# Side-chain swaps in a minibinder against HypA

Target, hydrogenase maturation factor HypA from Legionellales: MHELWLCKNILEIIKQNANDTQCTRVKKIILEIGELVAIEKNALIFSFNVITKGTLAENAEIDIIDISGKAFCESCQQLGPLQQYYDACHTCGSHALKIVQGEELRVKSMVVE

Starting binder: QYITIIEDENGNRIELDVTSLSEAERRRATSAVLKRALAAGAKSINLTMIYNDAQGKRVETSIHIEYVRNQ

Predicted complex (target, then binder):
């Protein structure tokens, strides 16, 4: 499951940084999730709460920043919105699109004490 | 190539070329720099890794870490 694998990677990043910096608790984690990423947000939050029990990140606040999808159309040289991978250019109808954002799935920041 | 960049809120920046290091050695090198930055009073860190993935694509990932201390 994508959500569980992502949470495992996030927890490893947290553990590595917390152990070396005398941090006692992770208070908040801010994630960036692109519109094109098919992640169930409630499942992600649930999985994170399960995985973090007994760790420094237990009960950490999770905020998600949505990143809109955008693509550059190679046919008409226009930048435009892209809500799904297979959408056509909104200007010319071409499918020759280069995705420029909306595929983010990362830890943007965290607050630690 | 594997590059790690550590930058604090004042623009103090350290760039490490860790291409020849193992994963464990990379973690230790990053940890050493983070410890020194915090001891010098850094309140936040931008940590950036730039490397080639298994398919040869250049990848850049970064995270911002804010350190809040109880008084």

The binder's fourth strand paired with the HypA strand spanning Val107 to Val112, while its helix rested against HypA Gln16, Asp20 and Thr21. All structures and binding effects here were computed, and experiments might show otherwise.

Each mutant was built on, and compared with, the best design so far, the incumbent. Target residues are labelled HypA; all others are the binder's.

## Tyr67 to Ile

Tyr67, on the fourth strand, lay against HypA Thr21 and Val112. The mutant was predicted to perform like the incumbent and was set aside. Isoleucine only grazed HypA Val112; a new hydrogen bond from Arg27 to HypA Gln16 may have compensated.

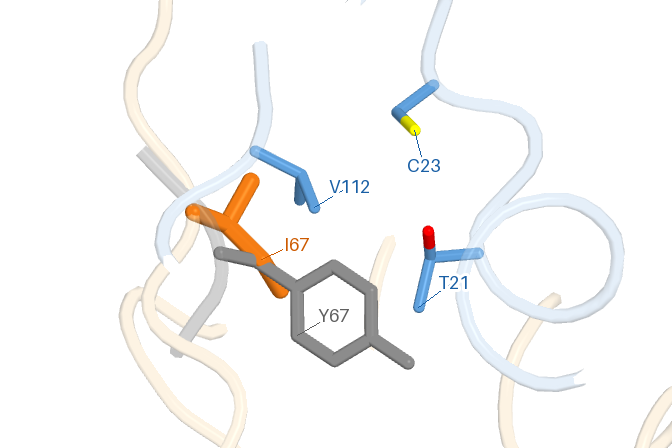
Tyr67 to Ile near HypA Thr21, Cys23 and Val112, with the old side chain gray, the new orange and target residues blue. The close-ups each come from a single predicted structure, whose polar contacts are dashed; the text goes by what most predictions agree on, which may be fewer bonds.

## Ile63 to Tyr

Ile63, on the same strand, touched HypA Val107 and Met110. The modelled interface became weaker, so isoleucine stayed. Tyrosine could not be placed reliably, perhaps because its ring was too bulky.

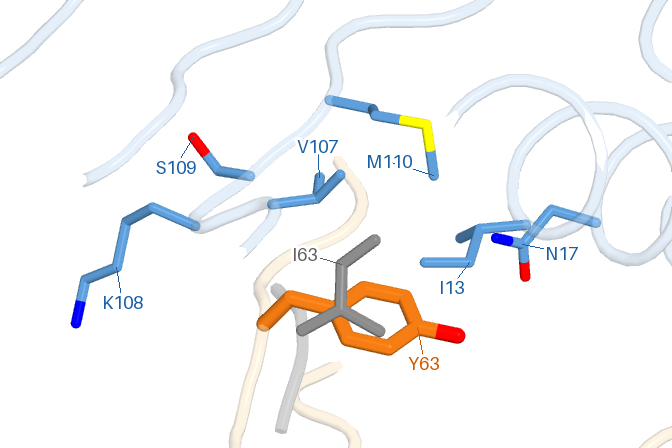
Ile63 to Tyr near HypA Asn17, Val107 and Met110.

## Met49 to Arg

Met49, on the third strand, had no lasting target contact. The swap was flagged as a predicted affinity gain and was kept. Arginine hydrogen-bonded to HypA Asn17 and formed a salt bridge with HypA Asp20, suggesting that a long, positive side chain suited this polar patch.

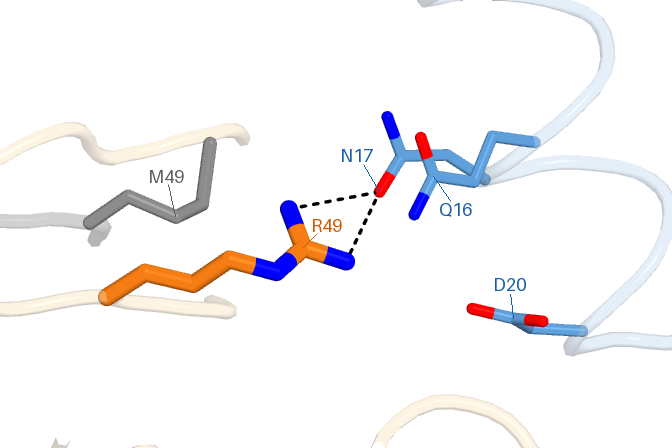
Met49 to Arg near HypA Gln16, Asn17 and Asp20.

## Leu34 to Lys, Ser62 to Ala, Ile65 to Leu

Helix residue Leu34 touched HypA Thr21. On the fourth strand, Ser62 brushed HypA Val107 and Lys108, and Ile65 met HypA Thr21, Met110 and Val112. The mutant was expected to bind about as tightly and was dropped. Lys34 formed a salt bridge with HypA Asp20, Ala62 behaved like serine, and Leu65 retained only HypA Met110. Gain and loss may have cancelled.

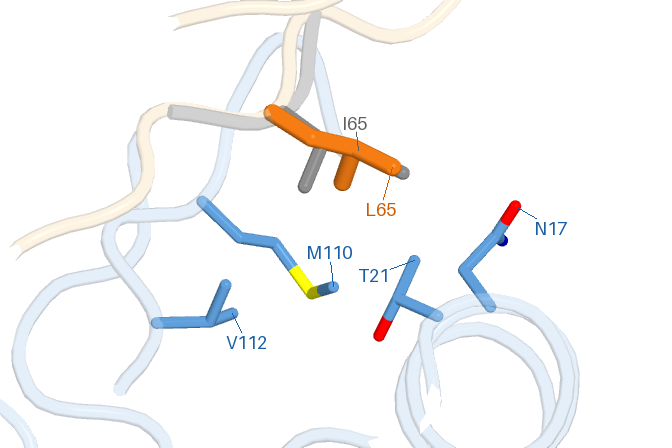
Ile65 to Leu near HypA Thr21, Met110 and Val112.

## Arg27 to His, Val68 to Ile

Arg27, in the helix, skimmed HypA Asp20. Loop residue Val68 touched HypA Val111 and Glu113 and shared a backbone hydrogen bond with HypA Val112. In the model, the mutant bound much as before, and the incumbent stood. His27 met HypA Asn19 and hydrogen-bonded to HypA Asp20, while Ile68 lost HypA Glu113, possibly an even trade.

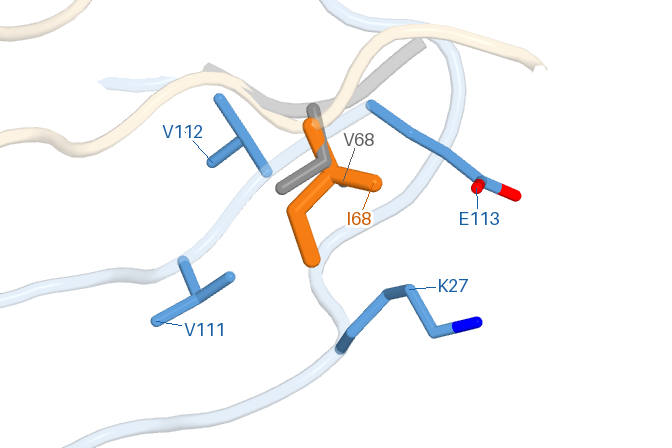
Val68 to Ile near HypA Val111, Val112 and Glu113.

## Glu66 to Trp

Glu66 paired through its backbone with HypA Met110 and Val112 and leaned on HypA Val111. The mutant matched the incumbent in predicted performance and was not adopted. Tryptophan preserved those contacts, although Asn70 lost a hydrogen bond to HypA Glu113. This strand position probably worked mainly through its backbone.

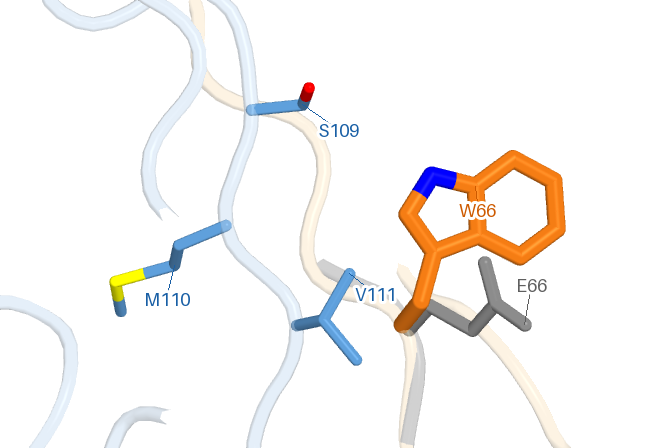
Glu66 to Trp near HypA Ser109, Met110 and Val111.

## Lys35 to Leu, Leu38 to Tyr, Arg49 to His

In the helix, Lys35 touched HypA Gln22 and Leu38 had no steady partner; Arg49 bonded to HypA Asn17 and Asp20. The computed interface weakened, and the swaps were discarded. Leu35 still met HypA Gln22, while neither Tyr38 nor His49 engaged the target. Losing arginine's bonds was a plausible cause, though this mutant did not isolate it.

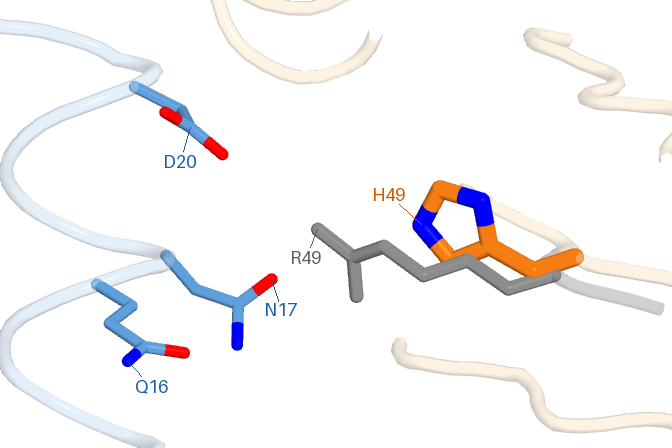
Arg49 to His near HypA Gln16, Asn17 and Asp20.

## His64 to Leu

His64 made backbone hydrogen bonds with HypA Lys108 and Met110 and touched HypA Ser109. The prediction flagged no real affinity change, so histidine stayed. Leucine made the same contacts, consistent with strand pairing that depended little on this side chain.

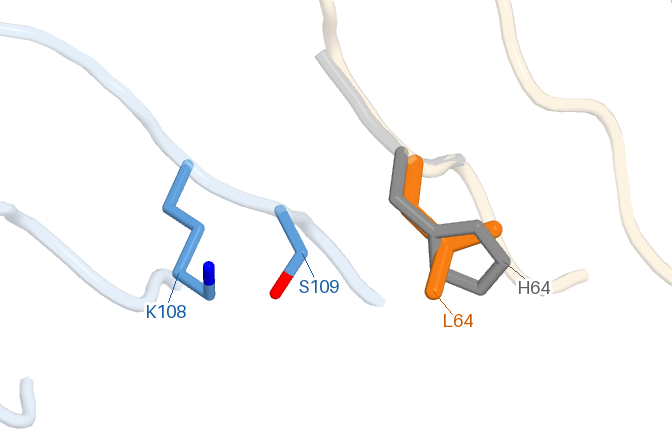
His64 to Leu near HypA Lys108 and Ser109.

## Thr30 to Lys, Leu34 to Val

These helix residues rested on HypA Asp20 and Thr21, respectively. With both swaps, the binder was expected to bind more tightly and became the incumbent. Lys30 had no consistent contact and Val34 still touched HypA Thr21, so the contacts did not explain the gain.

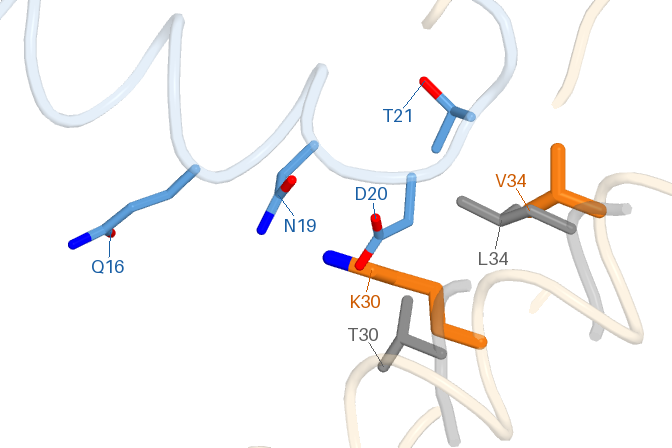
Thr30 to Lys and Leu34 to Val near HypA Asp20 and Thr21.

## Val68 to Leu

Val68 now touched HypA Val111 and kept its backbone bond to HypA Val112. The mutant was predicted to bind more readily and was carried forward. Leucine held both contacts and added HypA Lys27. Branching farther from the backbone may have provided a reach that valine and isoleucine lacked.

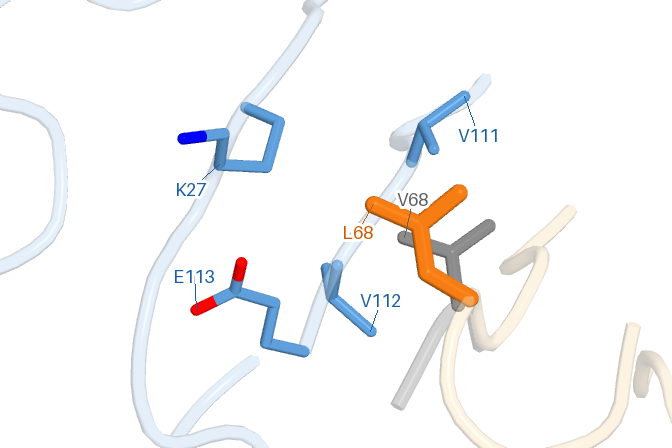
Val68 to Leu near HypA Lys27, Val111 and Val112.

## Lys30 to Thr, Lys35 to Leu, Leu47 to Tyr

In this incumbent, Lys30 formed a salt bridge with HypA Asp20, Lys35 touched HypA Gln22, and third-strand Leu47 grazed HypA Asn17, Asp20 and Thr21. The mutant outperformed the incumbent in the prediction and replaced it.

Tyr47 packed against the residues leucine had grazed and hydrogen-bonded to HypA Asp20. Thr30 and Leu35 kept their positions' partners, without the salt bridge, and Ser31 gained a backbone hydrogen bond to HypA Gln22. The ring plausibly filled a gap, but the credit belonged to the swaps jointly.

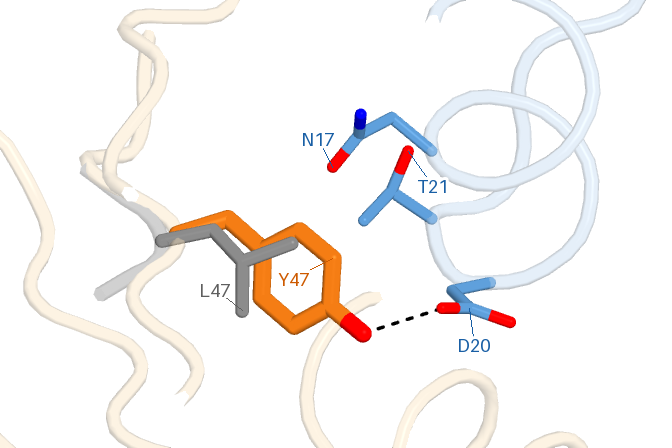
Leu47 to Tyr near HypA Asn17, Asp20 and Thr21.

## Ser62 to Gln, Ile65 to Lys

Ser62 brushed HypA Val107, and Ile65 sat among HypA Thr21, Met110 and Val112. The modelled interface became far weaker, and the incumbent stayed. The binder shifted: Gln62 paired with the backbone of HypA Lys108 and Met110, and Lys65 hydrogen-bonded to that of HypA Thr21 and Gln22. A charge in a largely nonpolar site may have forced the move.

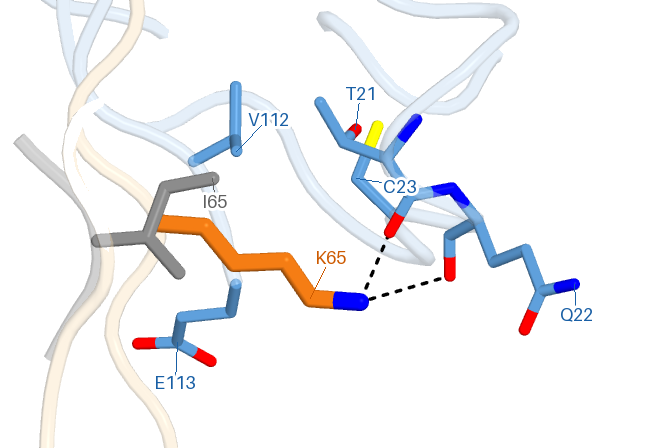
Ile65 to Lys near HypA Thr21, Gln22 and Val112, with the old binder laid onto the new pose.

## Thr30 to Arg, Ser31 to Tyr

Thr30 touched HypA Asp20, and Ser31 made backbone hydrogen bonds with HypA Asp20 and Gln22. The pair was flagged for a large predicted affinity loss and dropped. Arg30 gained a salt bridge to HypA Asp20, but Tyr31 merely leaned on HypA Gln22, without serine's bonds. The ring probably hindered the helix's close approach.

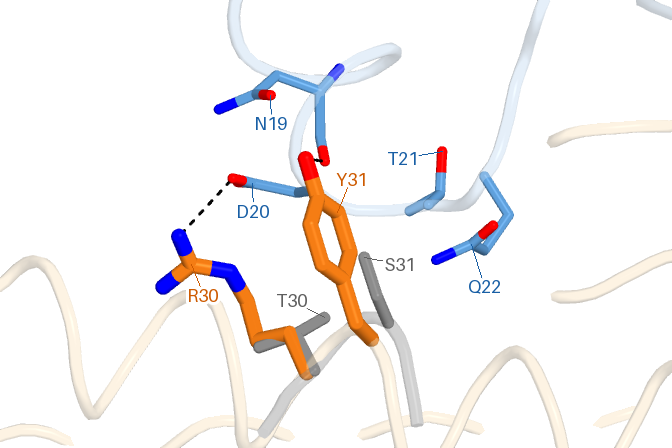
Thr30 to Arg and Ser31 to Tyr near HypA Asp20 and Gln22.

## Ile45 to Val, Tyr47 to Ile, Ile63 to Val

Third-strand Ile45 touched HypA Thr21; Tyr47 covered HypA Asn17, Asp20 and Thr21; Ile63 met HypA Asn17, Val107, Ser109 and Met110. The mutant was expected to bind far less tightly and was discarded. Val45 lost contact, Ile47 only skimmed HypA Thr21, and Val63 kept just HypA Asn17 and Met110. The smaller side chains likely left the interface underpacked, although Arg49 recovered its earlier bonds.

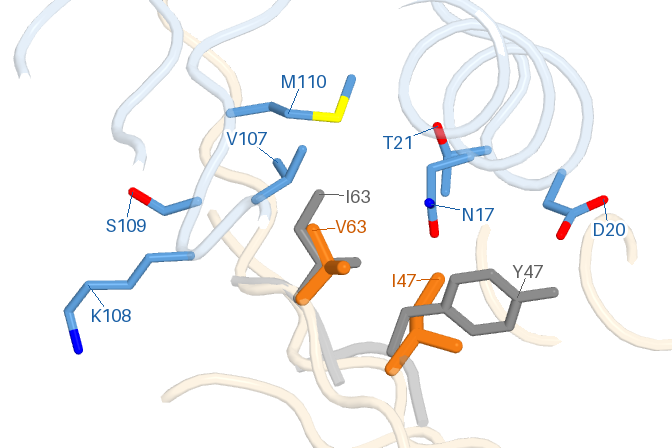
Tyr47 to Ile and Ile63 to Val near HypA Asn17, Asp20, Thr21 and Met110.

## Val34 to Tyr

Val34 nestled against HypA Thr21 and Gln22. As modelled, the mutant bound far less readily, so valine stayed. Tyrosine touched only HypA Thr21, Ser31 lost its backbone bonds, and Leu35 left HypA Gln22. The ring seemed to wedge the helix away from the target loop.

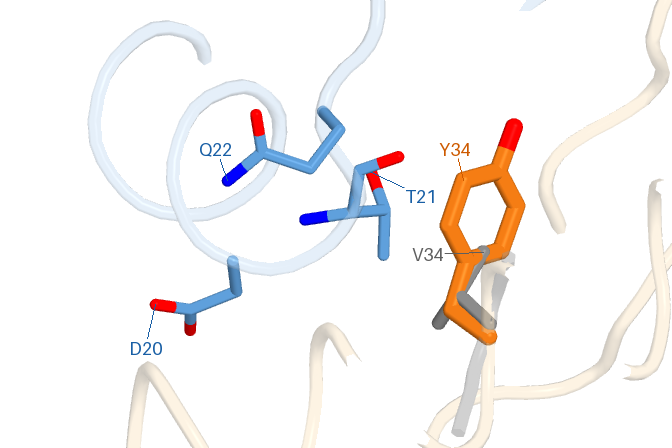
Val34 to Tyr near HypA Asp20, Thr21 and Gln22.

## Leu35 to Phe

Leu35 lay against HypA Gln22. The mutant was computed to perform like the incumbent and was not kept. Phenylalanine made the same contact, as lysine once had, suggesting a tolerant position.

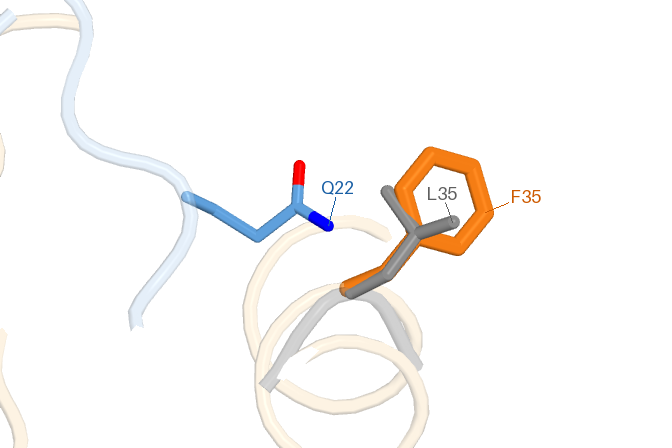
Leu35 to Phe near HypA Gln22.

## Arg49 to His

Arg49 by now only brushed HypA Gln16, Asn17 and Asp20. The predicted interface became far weaker, and arginine was retained. Histidine found no steady partner, Arg27 lost HypA Asn19, and Thr30's packing and Ser31's backbone bond with HypA Asp20 disappeared. Arginine's faint contacts did not explain so large a loss; its charge may have helped position the binder.

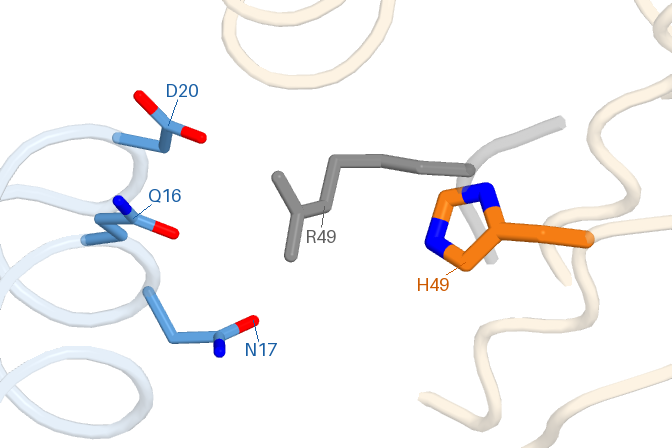
Arg49 to His near HypA Gln16, Asn17 and Asp20.

## Tyr67 to Phe

Tyr67 hydrogen-bonded to the backbone of HypA Thr21 and touched HypA Cys23 and Val112. The swap was flagged for a large computed affinity loss and rejected. Phenylalanine kept only HypA Val112, and Ser31's backbone bonds vanished. The hydroxyl apparently secured the target loop. Its bond was absent in the starting design, which may be why isoleucine was tolerated there.

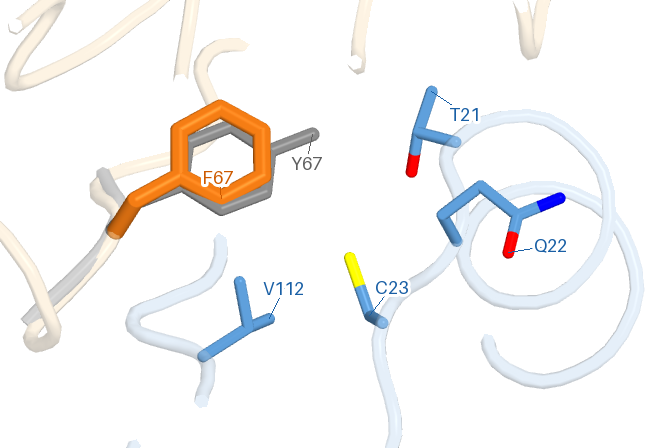
Tyr67 to Phe near HypA Thr21, Cys23 and Val112.

## The best design

Final incumbent: QYITIIEDENGNRIELDVTSLSEAERRRATSAVVLRALAAGAKSINYTRIYNDAQGKRVETSIHIEYLRNQ

It carried Leu34 to Val, Lys35 to Leu, Leu47 to Tyr, Met49 to Arg and Val68 to Leu, with position 30 back at threonine. It was predicted to bind far better than the start, through a confidently modelled interface.

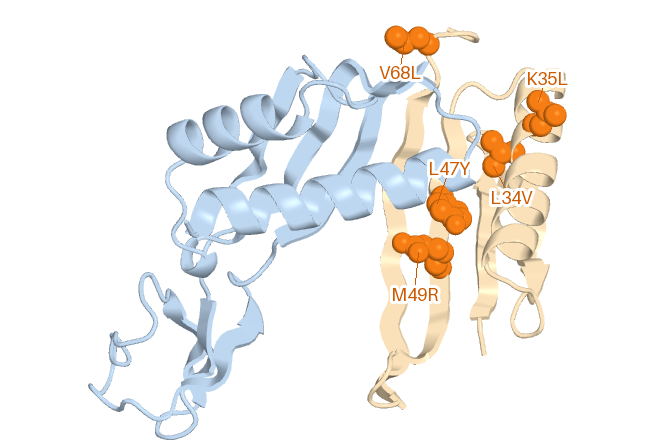
The final complex, with HypA pale blue, the binder pale orange and side chains that differ from the start as orange spheres.

## What HypA wanted from a binder

The predictions favored backbone pairing through positions 64, 66 and 68, supported by nonpolar Ile63 and Ile65 and by leucine's reach at 68. Facing HypA Asn17 to Thr21, they favored arginine at 49 and, judging from combined swaps, tyrosine at 47 beside Ile45. Along the target loop, they preferred compact Ser31 and Val34, with Tyr67 supplying a hydroxyl.

Positions 35, 64 and 66 tolerated the single swaps tried, and an added salt bridge did not guarantee a predicted gain. The changes to avoid were tyrosine at 34 or 63, histidine at 49 and phenylalanine at 67. Combined swaps also cautioned against bulk at 31, charge at 65 and shrinking 45, 47 and 63 together.